Substitutions in a minibinder designed against a PaaI family thioesterase

The target is a bacterial PaaI family thioesterase.

Target sequence: MDIQWIQEMLKDNFIEELGIEFLEKNDSGVILKLNASKKLMAPNGYIHGGAITSLADTACGIGTFLTLEKDQNFTTIELKTNFISAAKDGEDILCESKIIHKGRTTQVWDATVFNPDNKKKIALTRCTQFIFNK

Starting minibinder sequence: SPSVPEISTEDLANVLRAYLNALMTGKQALRVFRRYAVTKEQVMEAEGLSEEEAEELIERIRREAAQ

In silico complex, binder last:
């Protein structure tokens, strides 16, 4: 699979502004990277929870899109993140999404945000997608 | 060989689906079309479109990209 078209979908929008990069697709979801910068820091000096949540949301959305059949679309109806550990500027930060339930009208996804160097879990996200025909 | 990279029918269908579902703009879709030298025939195959329908879709993408 050539991933260049997926990278194009991530350009010229909020995802690009946050420094979110597509790395790969696997059997159950996708892996993204957050290229953190100083502008993503919260006042306490750690990466803003909204940036972490946006990374996880994007991982679930791309995962869902890649499962769709012709004439299907989706919209997110629930997104919840539990923050486990803080992450600093300069840490490697990945997000892996995994499909948990693939129904006719709904999909449930989990996303794990983590530092791959030491396996630190940064956040856990559950996302519910509504699937509809166009 | 080392000329224009090829796009699979499946990948092109995903691009067109992303565009039609507003997950890609016309500008983004056109950049993909240019990168892979996407032909009308490839669009026809990927979406099951007539020649006229594929021409209309490509022209819509070009118009949106010019905005």
């Amino acid at each position: 699979m050539d991933i260049q078209w997926i990278q194009e979908m991530l350009k010229d929008n909020f995802i690009e502004e946050l420094g979110i990069e597509f790395l790969e697709k696997n059997d159950s979801g996708v892996i993204l990277k957050l290229n953190a910068s100083k502008k993503l820091m919260a006042p306490n000096g750690y990466i803003h929870g909204g940036a972490i949540t946006s990374l996880a949301d994007t991982a679930c959305g791309i995962g869902t899109f890649l499962t769709l059949e012709k004439d299907q679309n989706f919209t997110t109806i629930e997104l919840k993140t539990n923050f486990i550990s803080a992450a600093k500027d300069g840490e490697d930060i990945l997000c892996e999404s995994k499909i948990i339930h693939k129904g006719r009208t709904t999909q449930v996804w989990d996303a794990t945000v983590f530092n791959p160097d030491n396996k630190k879990k940064i956040a856990l996200t559950r996302c519910t997608q509504f699937i509809f025909n166009k | 060989s080392p000329s224009v990279p090829e796009i699979s029918t499946e990948d092109l269908a995903n691009v067109l689906r992303a565009y039609l579902n507003a997950l890609m703009t016309g500008k983004q879709a056109l950049r993909v079309f240019r990168r892979y030298a996407v032909t009308k025939e490839q669009v026809m195959e990927a979406e099951g479109l007539s020649e006229e329908e594929a021409e209309e879709l490509i022209e819509r993408i070009r118009r949106e990209a010019a905005q």

Every structure and every effect on binding described here is predicted by computation, not measured.

Round 1 puts leucine in place of Asn14, in the binder's first helix, and is predicted to boost binding. Both side chains lie against target Trp5 and Phe65, but nonpolar leucine probably suits these aromatic rings better than an amide does. Elsewhere in the binder, Ile7 gains contact with target Trp5, Tyr36 hydrogen-bonds to that residue's backbone, and Arg35 forms a salt bridge with target Asp2. Leu14 is carried forward.

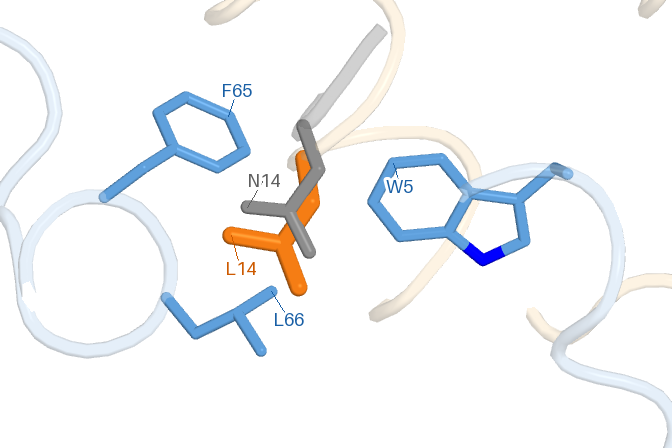
Leucine in place of Asn14 near target Trp5, Phe65 and Leu66, with the old side chain gray, the new one orange and target residues blue. Throughout, dashed lines are the polar contacts of just the one model drawn; the description keeps to bonds found in a majority of the models.

Round 2 puts serine in place of Pro5, in the N-terminal loop, and glutamate in place of Arg31, in the second helix. Predicted affinity is essentially unchanged. Serine only grazes target Asp2, on which proline rests. Glutamate gives up arginine's salt bridges to target Glu8 and Asp12 and brings a like charge near the former. The contacts do not explain why this costs so little. Neither substitution is kept.

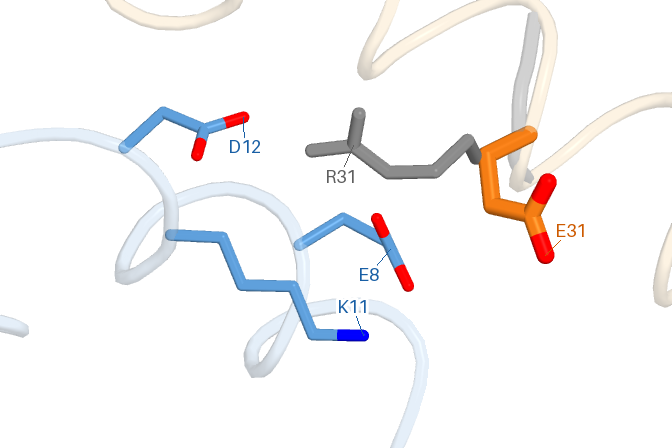
Glutamate in place of Arg31, with target Glu8, Lys11 and Asp12.

In round 3, glycine in place of Ala18, in the first helix, is predicted to boost binding greatly. Alanine sits against target Phe65, whereas glycine hardly reaches it. Binder Leu14 now also meets target Leu66, and binder Glu6 gains contact with target Met1 and a backbone hydrogen bond to target Asp2. Glycine usually destabilizes a helix, but removing the methyl group may let this one settle more closely on the target. Gly18 is kept.

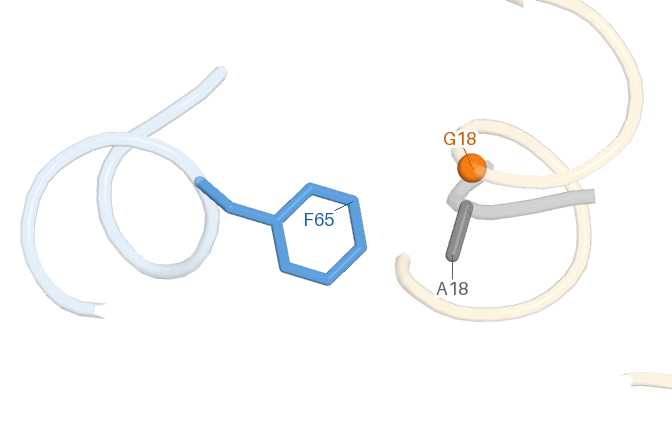
Glycine in place of Ala18, with target Phe65.

Round 4 combines tyrosine in place of Leu20 and methionine in place of Asn21, in the first helix, with lysine in place of Arg35, in the second. The variant is predicted to bind far more weakly than the best design so far. Methionine touches target Phe65 and Asn73 but lacks asparagine's hydrogen bonds to target Gln72 and Asn73. Neither tyrosine nor lysine holds a stable contact, and the salt bridge to target Asp2 disappears, along with contacts from the binder's N-terminal loop. The lost polar bonds may matter, but no single cause is isolated. All three are discarded.

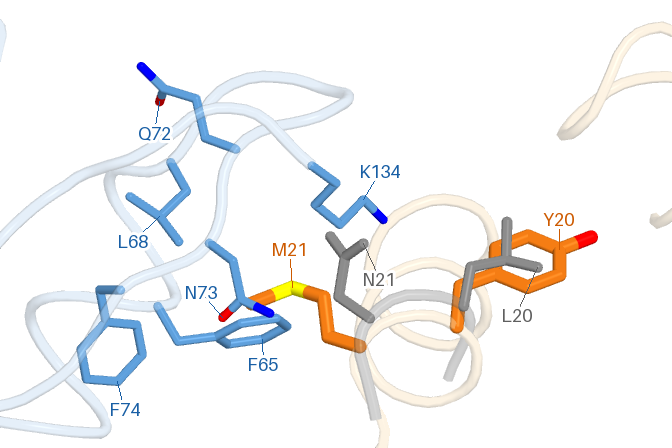
Methionine in place of Asn21 and tyrosine in place of Leu20, with target Phe65, Gln72, Asn73 and Lys134.

Round 5 puts tyrosine in place of Leu14 and, in the second helix, arginine in place of Lys27 and glutamine in place of Arg35. Predicted affinity is lower, and the set is dropped. Tyrosine keeps leucine's partners and adds a hydrogen bond to the backbone of target Leu66. Position 27 still only brushes target Asp12, while glutamine loses the salt bridge to target Asp2. Binder Glu6 also lets go of the target's N-terminus. This round alone cannot apportion the loss.

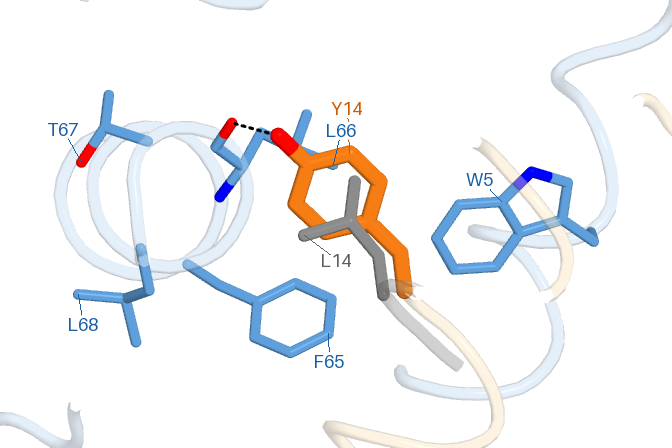
Tyrosine in place of Leu14, with target Trp5, Phe65 and Leu66.

In round 6, asparagine in place of Ser3 is predicted to be tolerated, without benefit. Neither residue engages the target from this part of the N-terminal loop, and the best design so far stands.

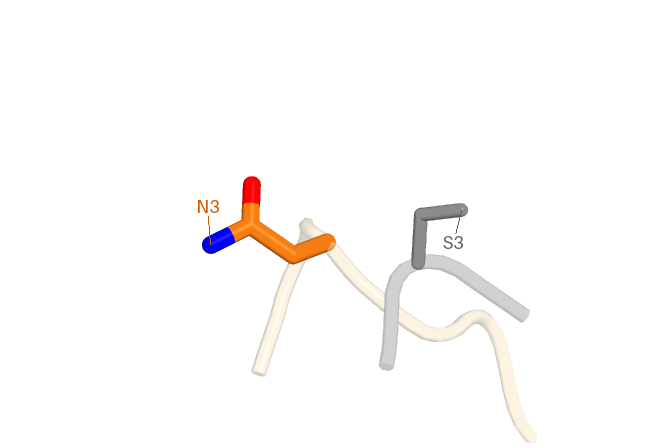
Asparagine in place of Ser3, with no target residue near enough to draw.

Round 7 tries lysine in place of Glu6, in the same loop, and predicted affinity stays level. Either residue lies against target Met1 and forms a main-chain hydrogen bond with the backbone of target Asp2. Neither contact requires a particular charge, which probably explains the tolerance. The substitution is not retained.

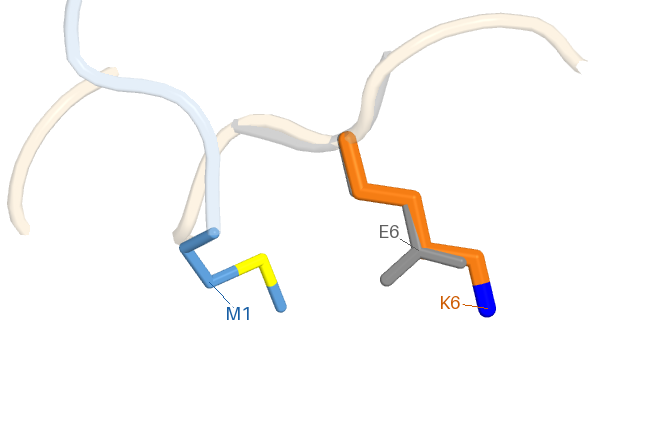
Lysine in place of Glu6, with target Met1.

Round 8 introduces aspartate in place of Gly18, tyrosine in place of Asn21 and isoleucine in place of Val32, in the second helix. The result is far inferior by the score and is discarded. No reliable binding arrangement emerges, so the new contacts are unknown. Aspartate may crowd a charge against target Phe65, tyrosine may disrupt asparagine's bonds to target Gln72 and Asn73, and isoleucine adds bulk where valine meets target Trp5 and Glu8.

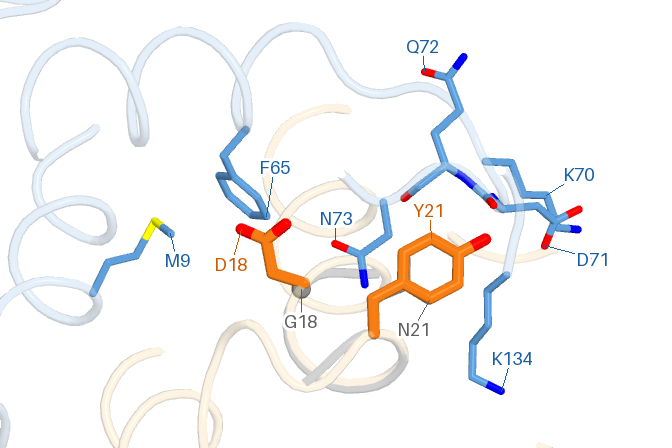
Tyrosine in place of Asn21 and aspartate in place of Gly18, superimposed on the earlier design's pose, with target Phe65, Gln72 and Asn73.

Round 9 puts asparagine in place of Asp11 and phenylalanine in place of Leu14, in the first helix, and alanine in place of Leu23, in the following loop. Together they are predicted to diminish binding sharply. Asparagine preserves the hydrogen bond to target Trp5 and adds one to target Asp2, and phenylalanine keeps leucine's partners. Alanine still meets target Phe65 but no longer reaches target Asn73 or Phe74, and the binder's N-terminal loop loses contacts too. Extra bulk at position 14 and missing bulk at 23 could both contribute. None is kept.

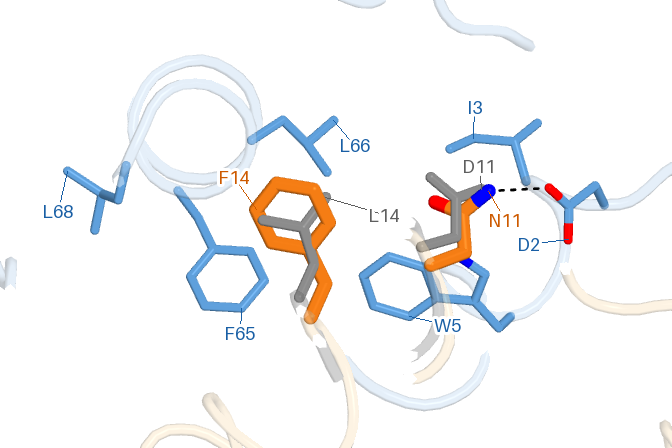
Phenylalanine in place of Leu14 and asparagine in place of Asp11, with target Asp2, Trp5, Phe65 and Leu66.

Round 10 brings alanine in place of Val4, lysine in place of Glu6 and valine in place of Phe33. This design is predicted to bind more tightly, and all three are carried forward. Position 4, in the N-terminal loop, and position 33, in the second helix, have no lasting contact with the target before or after, and lysine reproduces glutamate's contacts. Binder Arg17 loses contact with target Glu69. Nothing in these contacts accounts for the gain.

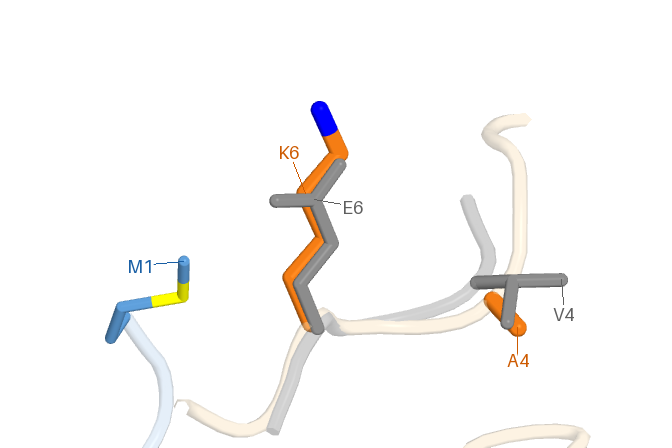
Lysine in place of Glu6 and alanine in place of Val4, with target Met1.

Round 11 puts glutamate in place of Lys6, glycine in place of Leu23 and glutamate in place of Gln42, in the third helix. The combination is predicted to be severely damaging and is rejected. Position 6 keeps its contacts, and position 42 stays out of the interface. Glycine, however, forfeits leucine's hold on target Phe65, Asn73 and Phe74, and nearby binder Asn21 loses its hydrogen bond to the backbone of target Gln72. Removal of the leucine is the likeliest cause.

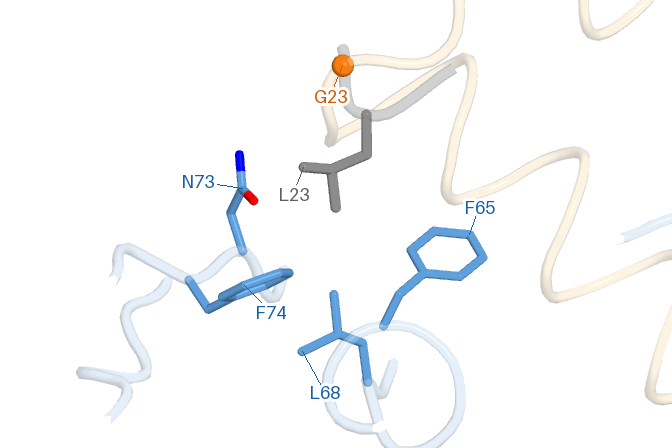
Glycine in place of Leu23, with target Phe65, Leu68, Asn73 and Phe74.

Round 12 tests glutamate in place of Gln42 alone, and predicted affinity scarcely moves. Neither side chain engages the target, and the substitution is not kept. This further implicates the loss of binder Leu23 in round 11.

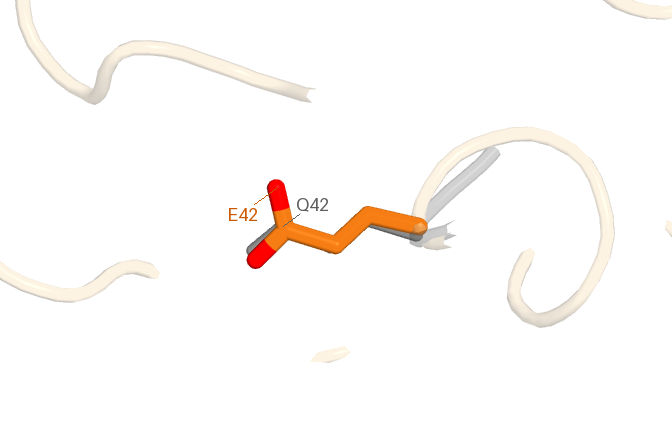
Glutamate in place of Gln42, with no target residue close enough to show.

Round 13 pairs asparagine in place of Ser3 with glycine in place of Ala22, in the loop after the first helix. The pair is superior by the score, and both are kept. Neither position makes a persistent target contact in either form, so contacts offer no explanation. Since the asparagine is neutral on an earlier design, glycine may be responsible, perhaps by easing the turn between binder Asn21 and Leu23, but it is not tested alone.

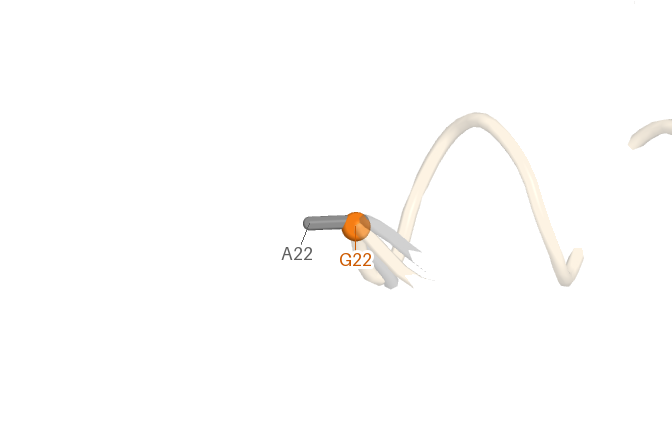
Glycine in place of Ala22, with no target residue within drawing range.

In round 14, proline in place of Leu14 is predicted to diminish binding greatly and is rejected. Leucine lies among target Trp5, Phe65 and Leu66, whereas the proline variant cannot be placed on the target with confidence. Proline lacks a backbone amide hydrogen and probably distorts the first helix.

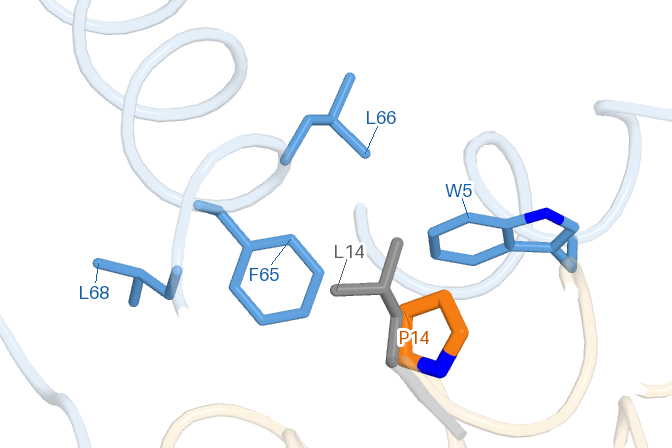
Proline in place of Leu14, with target Trp5, Phe65 and Leu66.

Round 15 puts histidine in place of Leu14 and phenylalanine in place of Arg31. Predicted affinity is far lower, and neither is retained. Histidine hydrogen-bonds to the backbone of target Leu66 but loses contact with target Phe65. Phenylalanine rests on target Gln4 and Glu8, without arginine's salt bridges. Because round 2 removes those bridges at little cost, histidine is the more probable cause, although the new ring at position 31 may contribute.

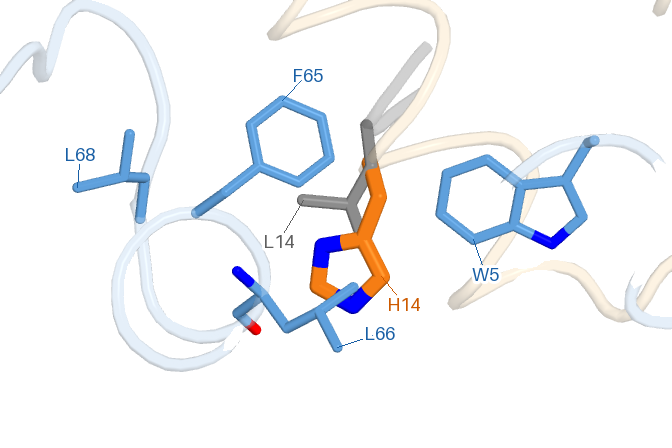
Histidine in place of Leu14, with target Trp5, Phe65 and Leu66.

Round 16 combines tyrosine in place of Leu14 with tryptophan in place of Tyr36, in the second helix. The variant is predicted to bind much more weakly and is dropped. The new tyrosine again bonds to the backbone of target Leu66. Tryptophan lies against target Asp2, Gln4 and Trp5, but loses the hydrogen bonds that binder Tyr36 makes to that aspartate and to the backbone of the other two. The salt bridge from binder Arg35 also goes. Both substitutions may share in the loss.

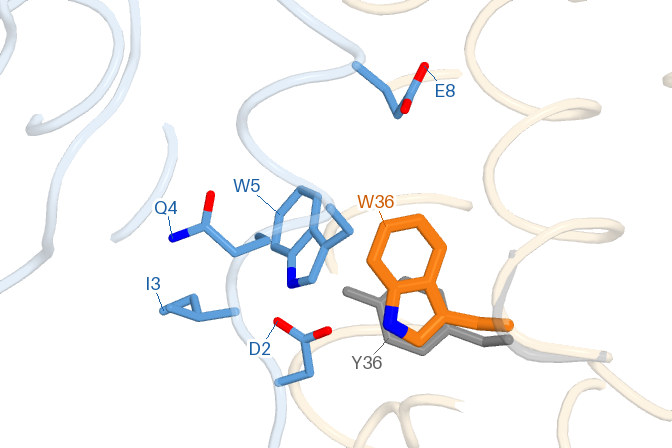
Tryptophan in place of Tyr36, with target Asp2, Gln4 and Trp5.

In round 17, phenylalanine in place of Leu14, on its own, is predicted to be severely damaging and is not kept. The ring meets target Trp5, Phe65 and Leu66 just as leucine does, but binder Met24 loses contact with target Phe65. A larger, flat side chain probably fits this spot poorly despite touching the same residues, which agrees with the outcomes of the tyrosine and histidine variants.

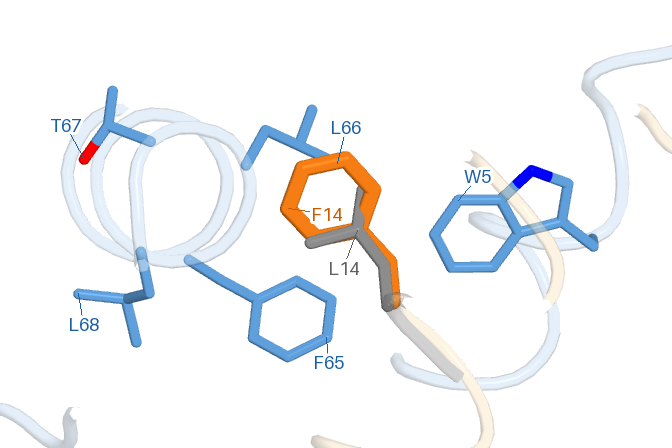
Phenylalanine in place of Leu14, with target Trp5, Phe65 and Leu66.

Round 18 tries arginine in place of Lys27 alone, and the result is about equal by the score. Both basic side chains merely skim target Asp12. Binder Gln28 loses a hydrogen bond to the backbone of target Met9, with no evident penalty. Lysine stays.

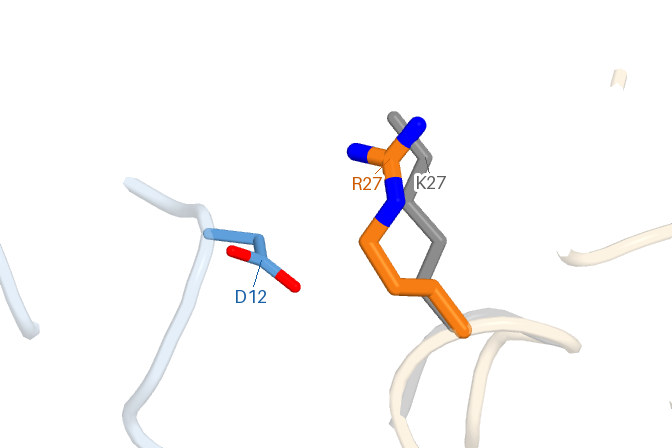
Arginine in place of Lys27, with target Asp12.

In round 19, glutamine in place of Arg35 is predicted to be tolerated, with no gain, and is not adopted. The salt bridge to target Asp2 gives way to glancing contact with target Gln4 and Glu8, so the bridge appears dispensable. Together with round 18, this points to tyrosine at position 14 as the liability in round 5, although the parent designs differ.

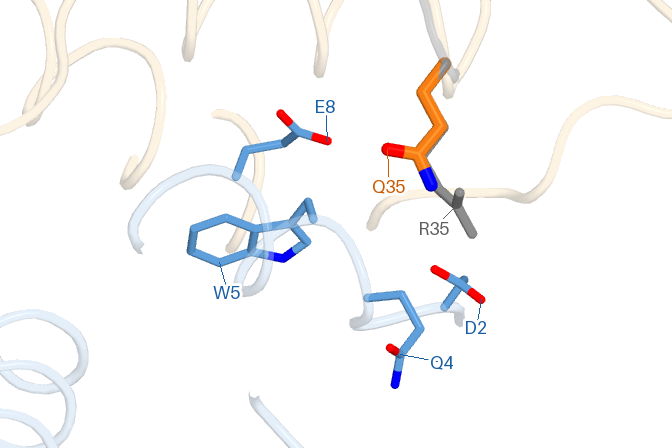
Glutamine in place of Arg35, with target Asp2, Gln4, Trp5 and Glu8.

The best design overall comes from round 13. It differs from the start by Asn3, Ala4, Lys6, Leu14, Gly18, Gly22 and Val33, is far superior to it by the score, and has a confidently predicted interface.

Final minibinder sequence: SPNAPKISTEDLALVLRGYLNGLMTGKQALRVVRRYAVTKEQVMEAEGLSEEEAEELIERIRREAAQ

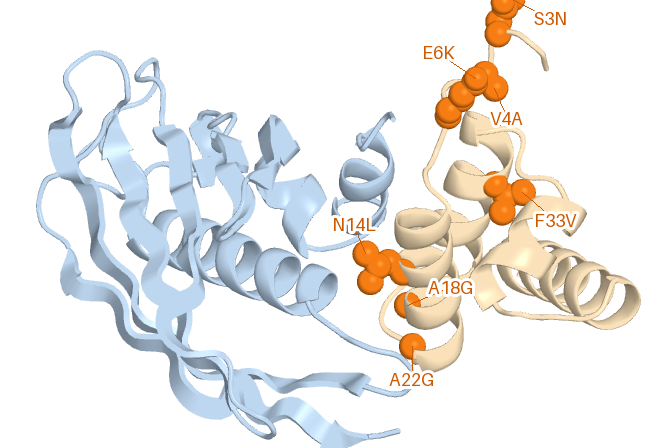
The whole final complex, with the target pale blue, the binder pale orange and side chains that differ from the start as orange spheres.

The predictions favor a binder that fits closely over the nonpolar surface around target Trp5 and Phe65. On the binder, this means leucine at position 14, glycine at 18 to leave room beside target Phe65, and leucine at 23 to reach target Phe65, Asn73 and Phe74. Binder Asn21 and Tyr36 supply hydrogen bonds to the target backbone and appear worth preserving, although the evidence for them, as for Leu23, comes from combined substitutions. Binder Gly22, Ala4 and Val33 belong to favorable combinations without steadily touching the target. Charge seems to matter less, since binder position 6 accepts either sign and the salt bridges from positions 31 and 35 can be lost at little predicted cost. The predictions disfavor aromatic residues or proline at position 14, even when a hydrogen bond is gained, and combinations that shorten Leu23, put aspartate at position 18, or trade the hydrogen bonds of Asn21 or Tyr36 for bulk.